# A nanobody interface with a DUF1871 protein

The target was a DUF1871 domain-containing protein from Eubacteriales.

Target sequence: MDDRYFRIVDRCLLDWDVMQLFPGAPQDEYEAEAYAIAARLPDCRCESDVQQCLYEVFAAAFGELAPERDACKKTAERIWAEIKA

Starting nanobody, numbered sequentially along the chain: QVQLVESGGGLVQAGGSLRLSCTASGYGVDYAIFAWYRQAPGKERELVAAIARRGLTKYADSVKGRFTISRDNTKNTVSLQMDSLKPEDTAVYYCNALLRIRRGGPRENFWGQGTQVTVSS

Computed backbone of the complex, before any changes:
Amino acid sequence: MDDRYFRIVDRCLLDWDVMQLFPGAPQDEYEAEAYAIAARLPDCRCESDVQQCLYEVFAAAFGELAPERDACKKTAERIWAEIKA
Amino acid sequence: QVQLVESGGGLVQAGGSLRLSCTASGYGVDYAIFAWYRQAPGKERELVAAIARRGLTKYADSVKGRFTISRDNTKNTVSLQMDSLKPEDTAVYYCNALLRIRRGGPRENFWGQGTQVTVSS
């Protein structure tokens, strides 16, 4: 797995902190989600694919409390832009 | 060990109010997502309200405008203020914490013992 993808995703998830776990949570709190997302990024062909990936990974991790797909849009755009940079 | 202790249930007339309280202790509770669930006889347990550390809240549609979830991060106490109670709100209410107790492990749900709320007409 591309270590650069993991670092980009992890930083973006920490900045986003969509579940509002910080401050308080340890710095590695979203690492499992970042790893799962980074592993799928090579198969993403557009921002919408990244958005769907974020949505699915957080739904698996947080269930009913997970963000809606629309809430994932801005972070997906950021991840896609940083990958292409 | 994560422990959740609920209080505040009881019998109340329709239109009345109750305040449920839950005190959490154990590793990870400082950043847990807390929730209240309820279960009426013959029905599945359902989410009522949830609150994150920074105050992000989520409410079931059936309770919006009537129930208010809050948390005190210094005491790790979660409260559910229930106003304008209806007979349909009758259920056992459970405090819930969602958190990861081991680095690298799965997120887990921890449950209190439940407290009965009964709303008479």
């Amino acid at each position: 797995m591309d270590d650069r993808y993991f670092r980009i995703v992890d930083r973006c998830l920490l900045d986003w902190d969509v579940m509002q776990l910080f401050p308080g949570a340890p710095q590695d709190e979203y690492e499992a989600e970042a790893y799962a997302i980074a592993a799928r990024l090579p198969d993403c062909r557009c921002e919408s694919d990244v958005q769907q990936c974020l949505y699915e990974v957080f739904a698996a991790a947080f269930g009913e409390l997970a963000p809606e797909r629309d809430a994932c849009k801005k972070t997906a755009e950021r991840i896609w832009a940083e990958i292409k940079a | 060990q994560v422990q959740l202790v609920e209080s505040g249930g009881g019998l109340v007339q329709a239109g009345g109010s109750l305040r449920l309280s839950c005190t959490a202790s154990g590793y990870g509770v400082d950043y847990a997502i807390f929730a209240w669930y309820r279960q009426a006889p013959g029905k599945e347990r359902e989410l009522v309200a949830a609150i994150a550390r920074r105050g992000l809240t989520k409410y079931a549609d059936s309770v919006k405008g009537r129930f208010t979830i809050s948390r005190d991060n210094t005491k790790n106490t979660v409260s559910l203020q229930m106003d304008s109670l209806k007979p349909e709100d009758t259920a056992v209410y459970y405090c819930n914490a969602l958190l990861r107790i081991r680095r690298g492990g799965p997120r887990e749900n921890f449950w209190g013992q439940g407290t009965q709320v009964t709303v008479s007409s």

All structures and effects on binding described here came from computation, and none was measured.

## CDR1, CDR2 and the target's Gln20–Pro26 loop

The first mutant, Tyr31→His + Gly55→Thr, had a predicted interface about as good as that of the starting nanobody, which remained the working design. In CDR1, Tyr31 had rested against target Gly24, Ala25, Pro26 and Glu29, and the smaller histidine ring kept all but Glu29. In CDR2, Thr55 formed hydrogen bonds with target Gln20, which glycine had only grazed, while binder Arg54 lost its packing against target Phe22. Gains and losses may have offset each other.

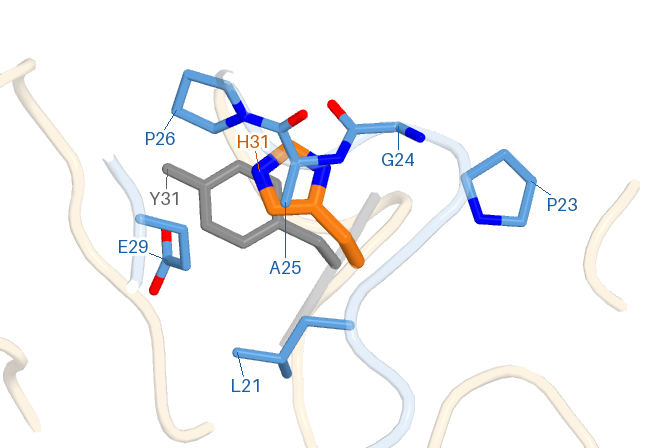
Tyr31→His beside target Gly24, Ala25, Pro26 and Glu29, with the old side chain in gray, the new one in orange and target residues in blue. Only one of the repeated predictions is pictured each time, with dashes for its possible hydrogen bonds; some don't hold up in repeat predictions, and the text doesn't count them.

For predicted binding, Tyr31→Phe + Arg54→Asn was harmful, and the pair was dropped. Arg54 in CDR2 had made a salt bridge with target Asp17 and a hydrogen bond to the backbone of target Phe22. The short, neutral asparagine lost both and bonded to target Met19 and Gln20. Phe31 reached only target Gly24 and Ala25, and binder Ile33 and Leu47 lost some nonpolar contacts. The cost could not be assigned to either change alone.

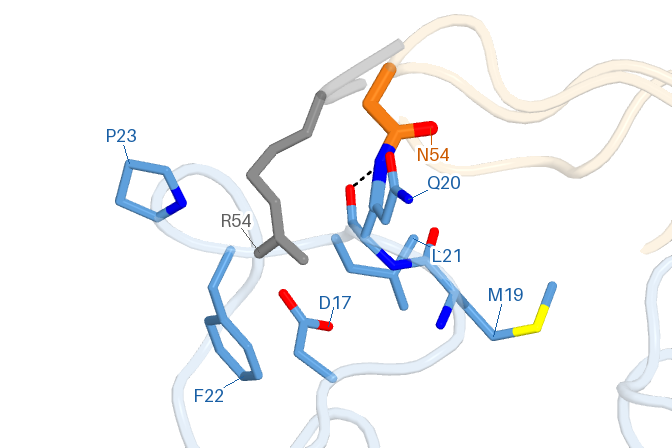
Arg54→Asn with target Asp17, Met19, Gln20 and Phe22.

With Arg53→Gln in place, modelled binding stayed about level, and the working design was left as it was. This CDR2 arginine had shared a main-chain hydrogen bond with target Gln20, and had both bonded to and leaned on target Pro23. Glutamine merely skimmed the loop, which suggested that those contacts were dispensable in this setting.

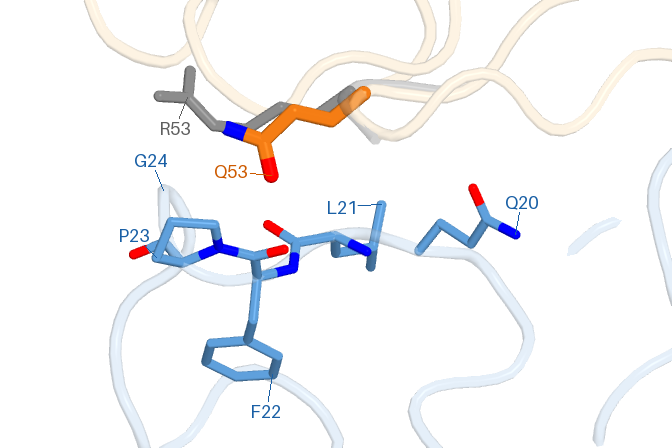
Arg53→Gln alongside the target stretch from Gln20 to Gly24.

## CDR3 and the acidic helix

The Arg107→Tyr mutant looked like a better binder in the predictions and became the working design. Arg107 in CDR3 had formed salt bridges with target Glu29 and Glu33 while lying against target Phe62. Tyrosine gave up the bridges, made a hydrogen bond to Glu29 and covered target Ala61 as well as Phe62. Binder Arg100 already paired with both glutamates, so a ring spanning the neighboring nonpolar surface was plausibly worth more than another positive charge.

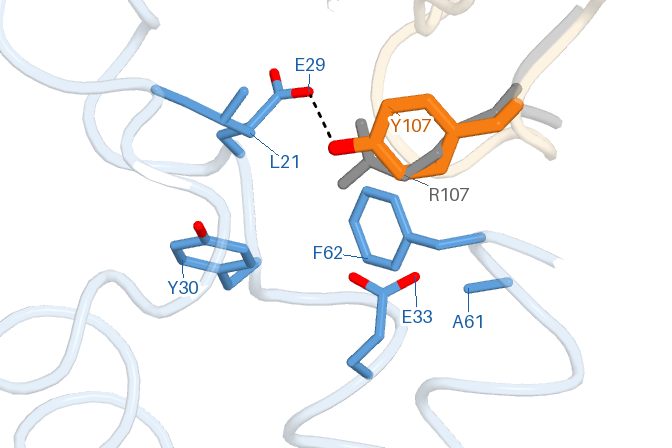
Arg107→Tyr among target Glu29, Glu33, Ala61 and Phe62.

Applied to this binder, Arg100→Val was predicted to be severely detrimental and was rejected. Arg100 in CDR3 had supplied salt bridges to target Glu29 and Glu33 and a hydrogen bond to the Glu29 backbone. A short hydrocarbon side chain could offer none of these. The mutant could not be placed reliably on the target, so its contacts were unknown, but the result pointed to the arginine as an anchor.

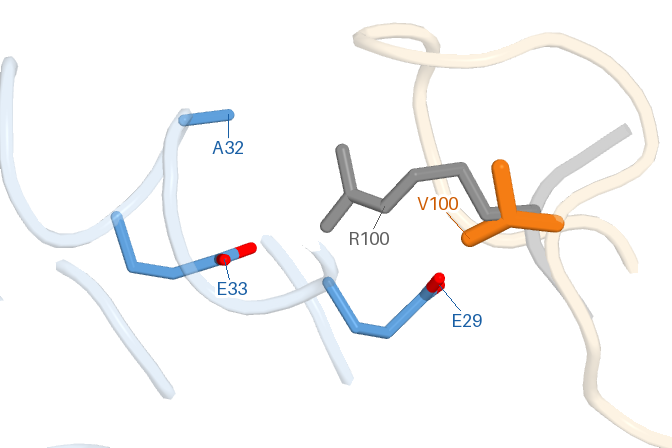
Arg100→Val facing target Glu29, Ala32 and Glu33.

Following Tyr107→Lys, the nanobody was expected to bind far less tightly, so tyrosine stayed. Lysine formed a salt bridge with target Glu29 and still met target Phe62, but it lost target Ala61. Binder Tyr31 also slipped off Glu29. A flexible cation seemed a poor substitute for a broad, rigid ring with a polar tip.

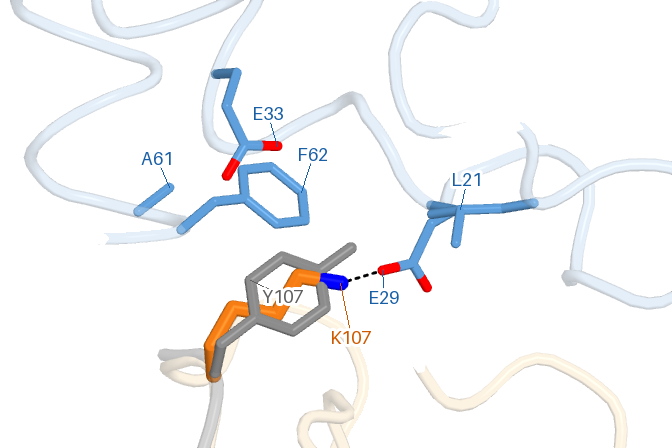
Tyr107→Lys with target Glu29, Glu33, Ala61 and Phe62.

## The three CDRs along the loop and helix

The predicted interface of Tyr31→Leu was far worse than that of the working design, and the change was discarded. Leucine retained target Gly24 and Ala25 but lost Pro26 and Glu29. Binder Arg53 and Arg54 also lost their main-chain hydrogen bonds with target Gln20. Flat aromatic rings often sit well against proline and exposed backbone, a fit that branched leucine probably could not reproduce.

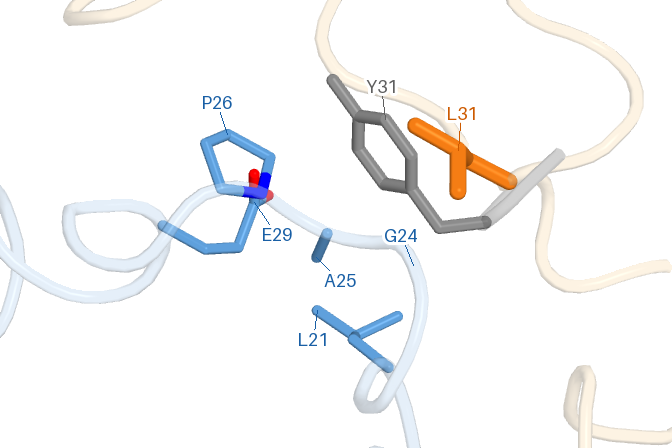
Tyr31→Leu next to target Gly24, Ala25, Pro26 and Glu29.

For computed binding, Leu56→Ile was of little consequence, and it was not adopted. Leu56 in CDR2 had nestled against target Met19 and Gln20 and bonded to Gln20 through its backbone. Isoleucine made only glancing contact with Gln20, while binder Arg103 traded packing against target Asp28 for contacts with target Pro26 and Glu29. The leucine's own packing therefore appeared not to be essential.

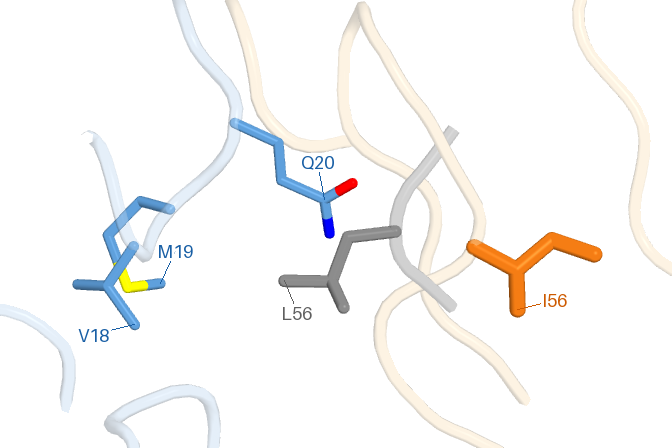
Leu56→Ile near target Val18, Met19 and Gln20.

With Arg100→Lys + Gly104→Thr in CDR3, predicted binding fell, and neither change was kept. Lysine preserved the salt bridge with target Glu33 and the bond to the backbone of target Glu29, but not the bridge to Glu29. Gly104 had brushed target Ala32, whereas threonine found no lasting partner. Binder Arg53 and Arg54 lost their main-chain bonds with target Gln20. Either the loss of arginine's broad guanidinium group or a stiffer loop without glycine could have been responsible.

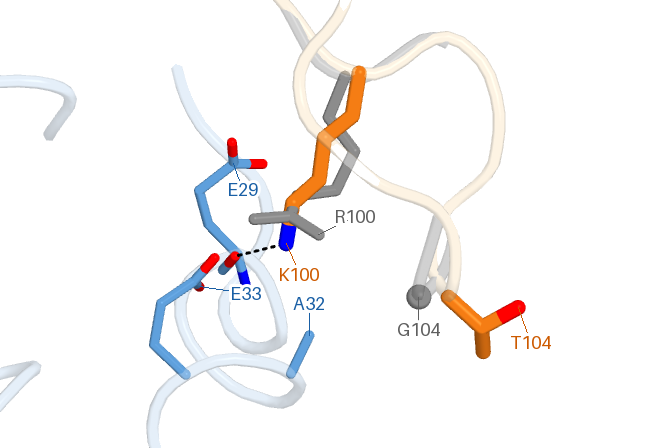
Arg100→Lys + Gly104→Thr opposite target Glu29, Ala32 and Glu33.

The Leu56→Val mutant looked like a much worse binder in the model and was set aside. Valine still touched target Gln20 but lost target Met19 and the backbone hydrogen bond to Gln20. The main-chain bonds from binder Arg53 and Arg54 to Gln20 disappeared too. Because isoleucine had been tolerated, neither branching near the backbone nor reduced packing was a sufficient explanation, and a wider disturbance of CDR2 seemed more likely.

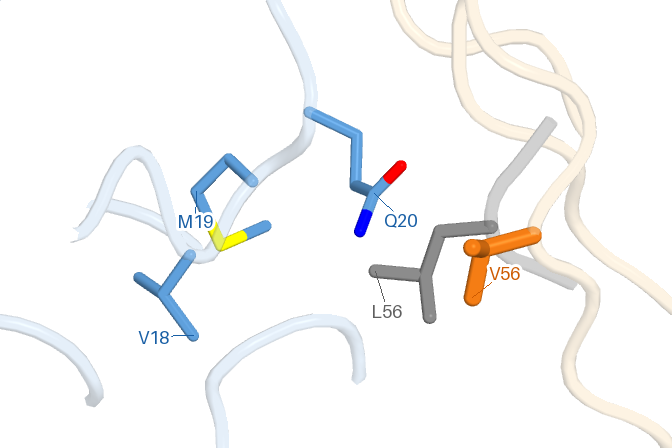
Leu56→Val beside target Val18, Met19 and Gln20.

Introduced into the working design, Ile33→Thr was predicted to be highly detrimental and went no further. Ile33 in CDR1 had sat against a hydrophobic cluster of target Met19, Leu21, Phe62 and Leu65. No dependable bound structure emerged for the mutant. Threonine presumably filled less of the space and brought a hydroxyl group to a surface with little to offer it.

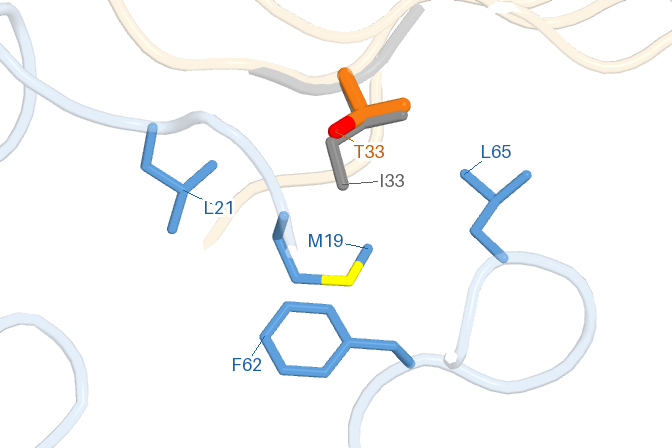
Ile33→Thr amid target Met19, Leu21, Phe62 and Leu65.

Following Tyr31→Trp, the nanobody was expected to bind more tightly, and Trp31 joined Tyr107 in the working design. The indole kept the packing against target Gly24, Ala25 and Pro26 and replaced packing against target Glu29 with a hydrogen bond. The gain came even though binder Arg100 lost its salt bridge to that glutamate. A larger flat ring may have covered this stretch of loop more fully.

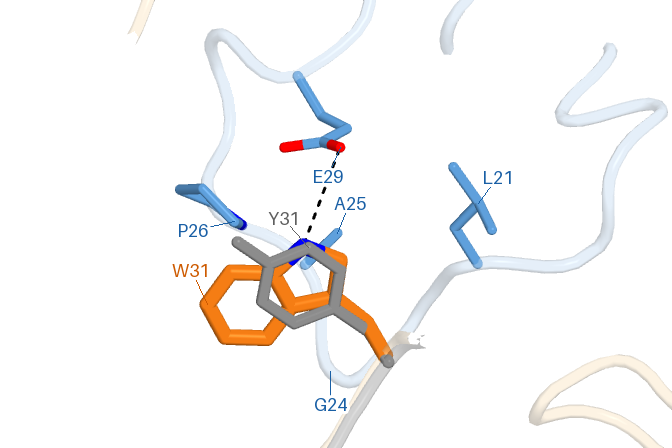
Tyr31→Trp with target Leu21, Gly24, Ala25, Pro26 and Glu29.

## The hydrophobic cluster and its polar rim

The computed interface of Ala50→Val + Arg103→Trp was far worse than that of the working design, and both changes were dropped. Val50 in CDR2 touched target Leu65, as alanine had. In CDR3, Arg103 had formed salt bridges with target Asp28 and Glu29, whereas tryptophan packed against and hydrogen-bonded to Asp28 alone. Lost charge pairing and crowding at binder position 50 were both possible causes, which this mutant did not separate.

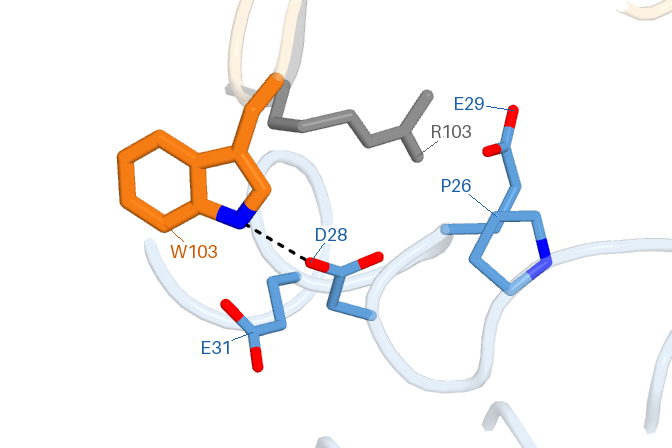
Arg103→Trp near target Pro26, Asp28, Glu29 and Glu31.

For predicted binding, Leu56→Gln was harmful, so leucine remained. Glutamine kept leucine's contacts with target Gln20 and added a hydrogen bond to it. Among several shifts elsewhere, binder Ile33 lost target Phe62 and binder Arg53 lost its main-chain bond with Gln20. The local contacts did not explain the decline, though these more distant losses may have contributed.

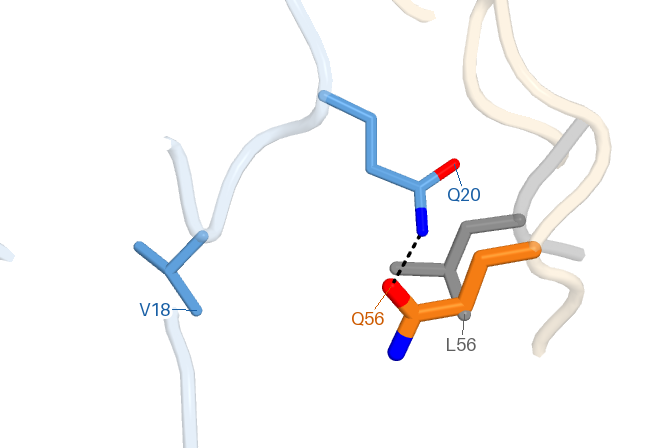
Leu56→Gln next to target Val18 and Gln20.

With Ile33→Leu + Arg53→Gln in place, modelled binding rose, and both changes entered the working design. Leu33 held target Met19, Phe62 and Leu65 but released target Leu21, which binder Trp31 picked up. Arg53 had made a main-chain bond with target Gln20 and rested on target Gly24, while Gln53 bonded to the target backbone at Gln20, Leu21 and Gly24. The backbone of binder Gly55 also gained a bond to Gln20. Arg53→Gln had been neutral in the starting nanobody and Ile33→Leu had not been tried alone, so the benefit may have depended on the combination.

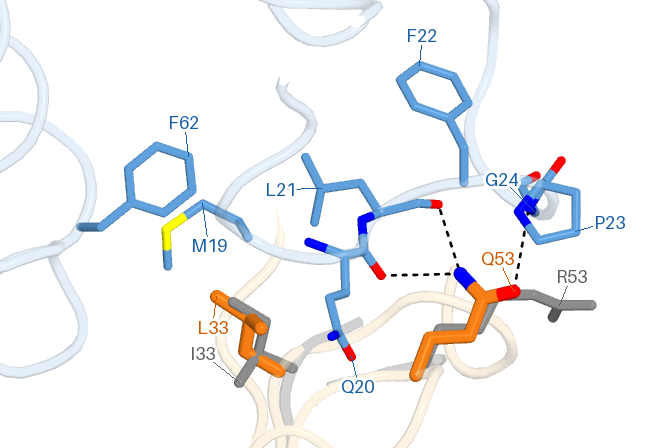
Ile33→Leu + Arg53→Gln with target Met19, Gln20, Leu21, Gly24 and Phe62.

The Ala50→Trp mutant looked like a far poorer binder in the predictions and was rejected. Tryptophan met target Leu65 just as alanine had, and binder Leu33 and Leu98 gained nonpolar contacts. Binder Lys58, however, lost its hydrogen bond to the backbone of target Glu64. The bulky ring probably strained a site better suited to a methyl group.

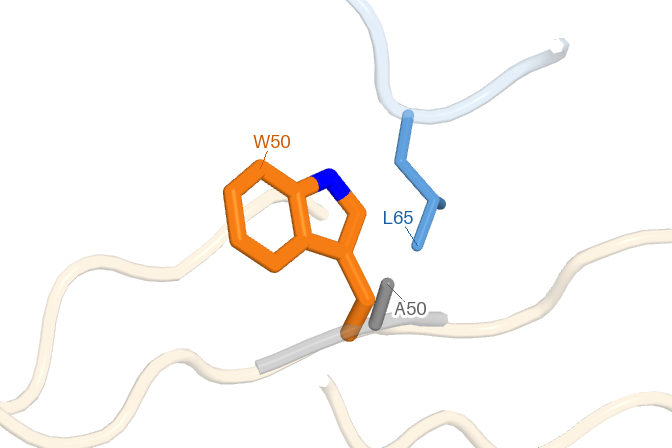
Ala50→Trp beside target Leu65.

Applied to this later working design, Tyr107→Lys was predicted to be detrimental and was not retained. Lysine kept the contact with target Phe62 but exchanged tyrosine's hydrogen bond to target Glu29 for a salt bridge with target Glu33. Binder Arg100 lost Glu33 and paired with target Asp28, suggesting that the two cations competed for one partner. Hydrogen bonds from binder Tyr37 to target Glu64 and from binder Gln53 to target Gly24 were also lost.

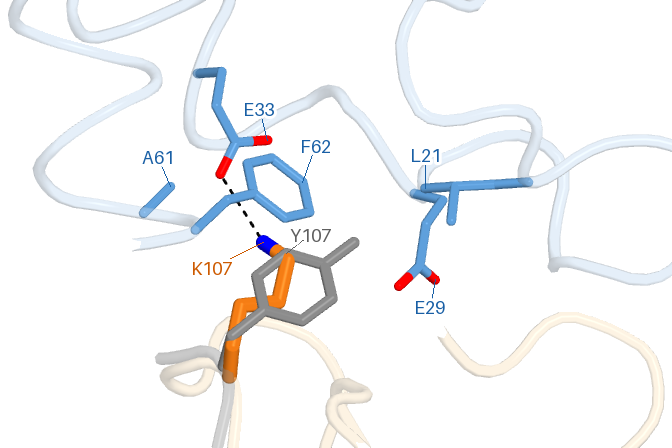
Tyr107→Lys among target Leu21, Glu29, Glu33, Ala61 and Phe62.

Following Trp31→Tyr + Leu33→Ile, the nanobody was expected to bind much less tightly, and the working design stood. The restored starting residues touched every target residue that Trp31 and Leu33 had, with Ile33 adding target Leu21. Binder Tyr107 regained target Ala61, while binder Tyr37 lost its bond to target Glu64. These small differences did not account for so large a fall, which may have reflected closeness of fit.

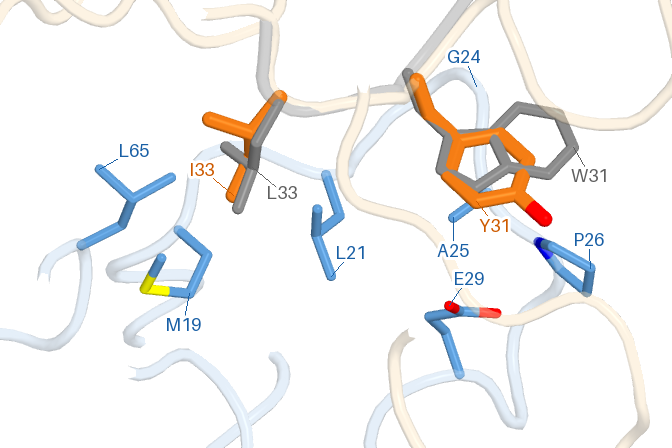
Trp31→Tyr + Leu33→Ile with target Met19, Leu21, Gly24, Ala25, Pro26 and Leu65.

## The interface as a whole

The best design carried Tyr31→Trp + Ile33→Leu + Arg53→Gln + Arg107→Tyr. It was predicted to bind far better than the starting nanobody, and its interface was modelled with confidence.

Final sequence: QVQLVESGGGLVQAGGSLRLSCTASGYGVDWALFAWYRQAPGKERELVAAIAQRGLTKYADSVKGRFTISRDNTKNTVSLQMDSLKPEDTAVYYCNALLRIRRGGPYENFWGQGTQVTVSS

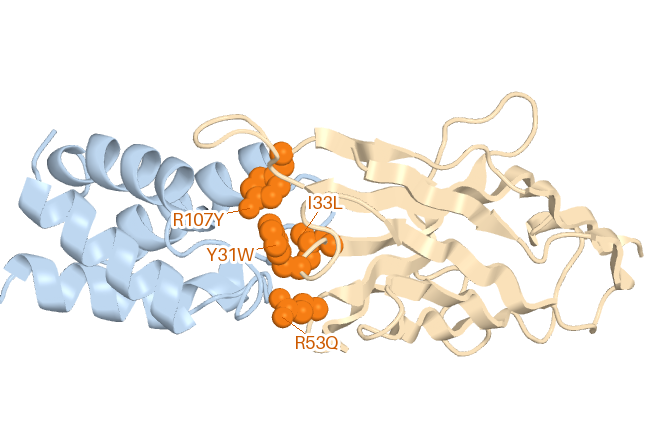
The whole final complex, with the target in pale blue, the binder in pale orange and the side chains that differ from the start as orange spheres.

The predictions favored a binder with a nonpolar center and two flanking aromatic rings. Binder position 33 called for a sizeable aliphatic side chain against target Met19, Phe62 and Leu65, and leucine paired with Gln53 served best. Position 31 favored a ring that reached target Pro26, especially tryptophan. Position 107 favored tyrosine, which could rest on target Phe62 while bonding to target Glu29.

Around this center, the favored design kept Arg100 against target Glu33, and used Gln53, Gly55 and Leu56 to hydrogen-bond to the target loop around Gln20. It also kept Arg54 facing target Asp17 and Arg103 facing target Asp28 and Glu31, although these two arginines were replaced only in double mutants.

The predictions argued against threonine at binder position 33, leucine at 31, bulk at 50, valine at 100 and a positive charge at 107. At position 56 they tolerated isoleucine but disfavored valine and glutamine.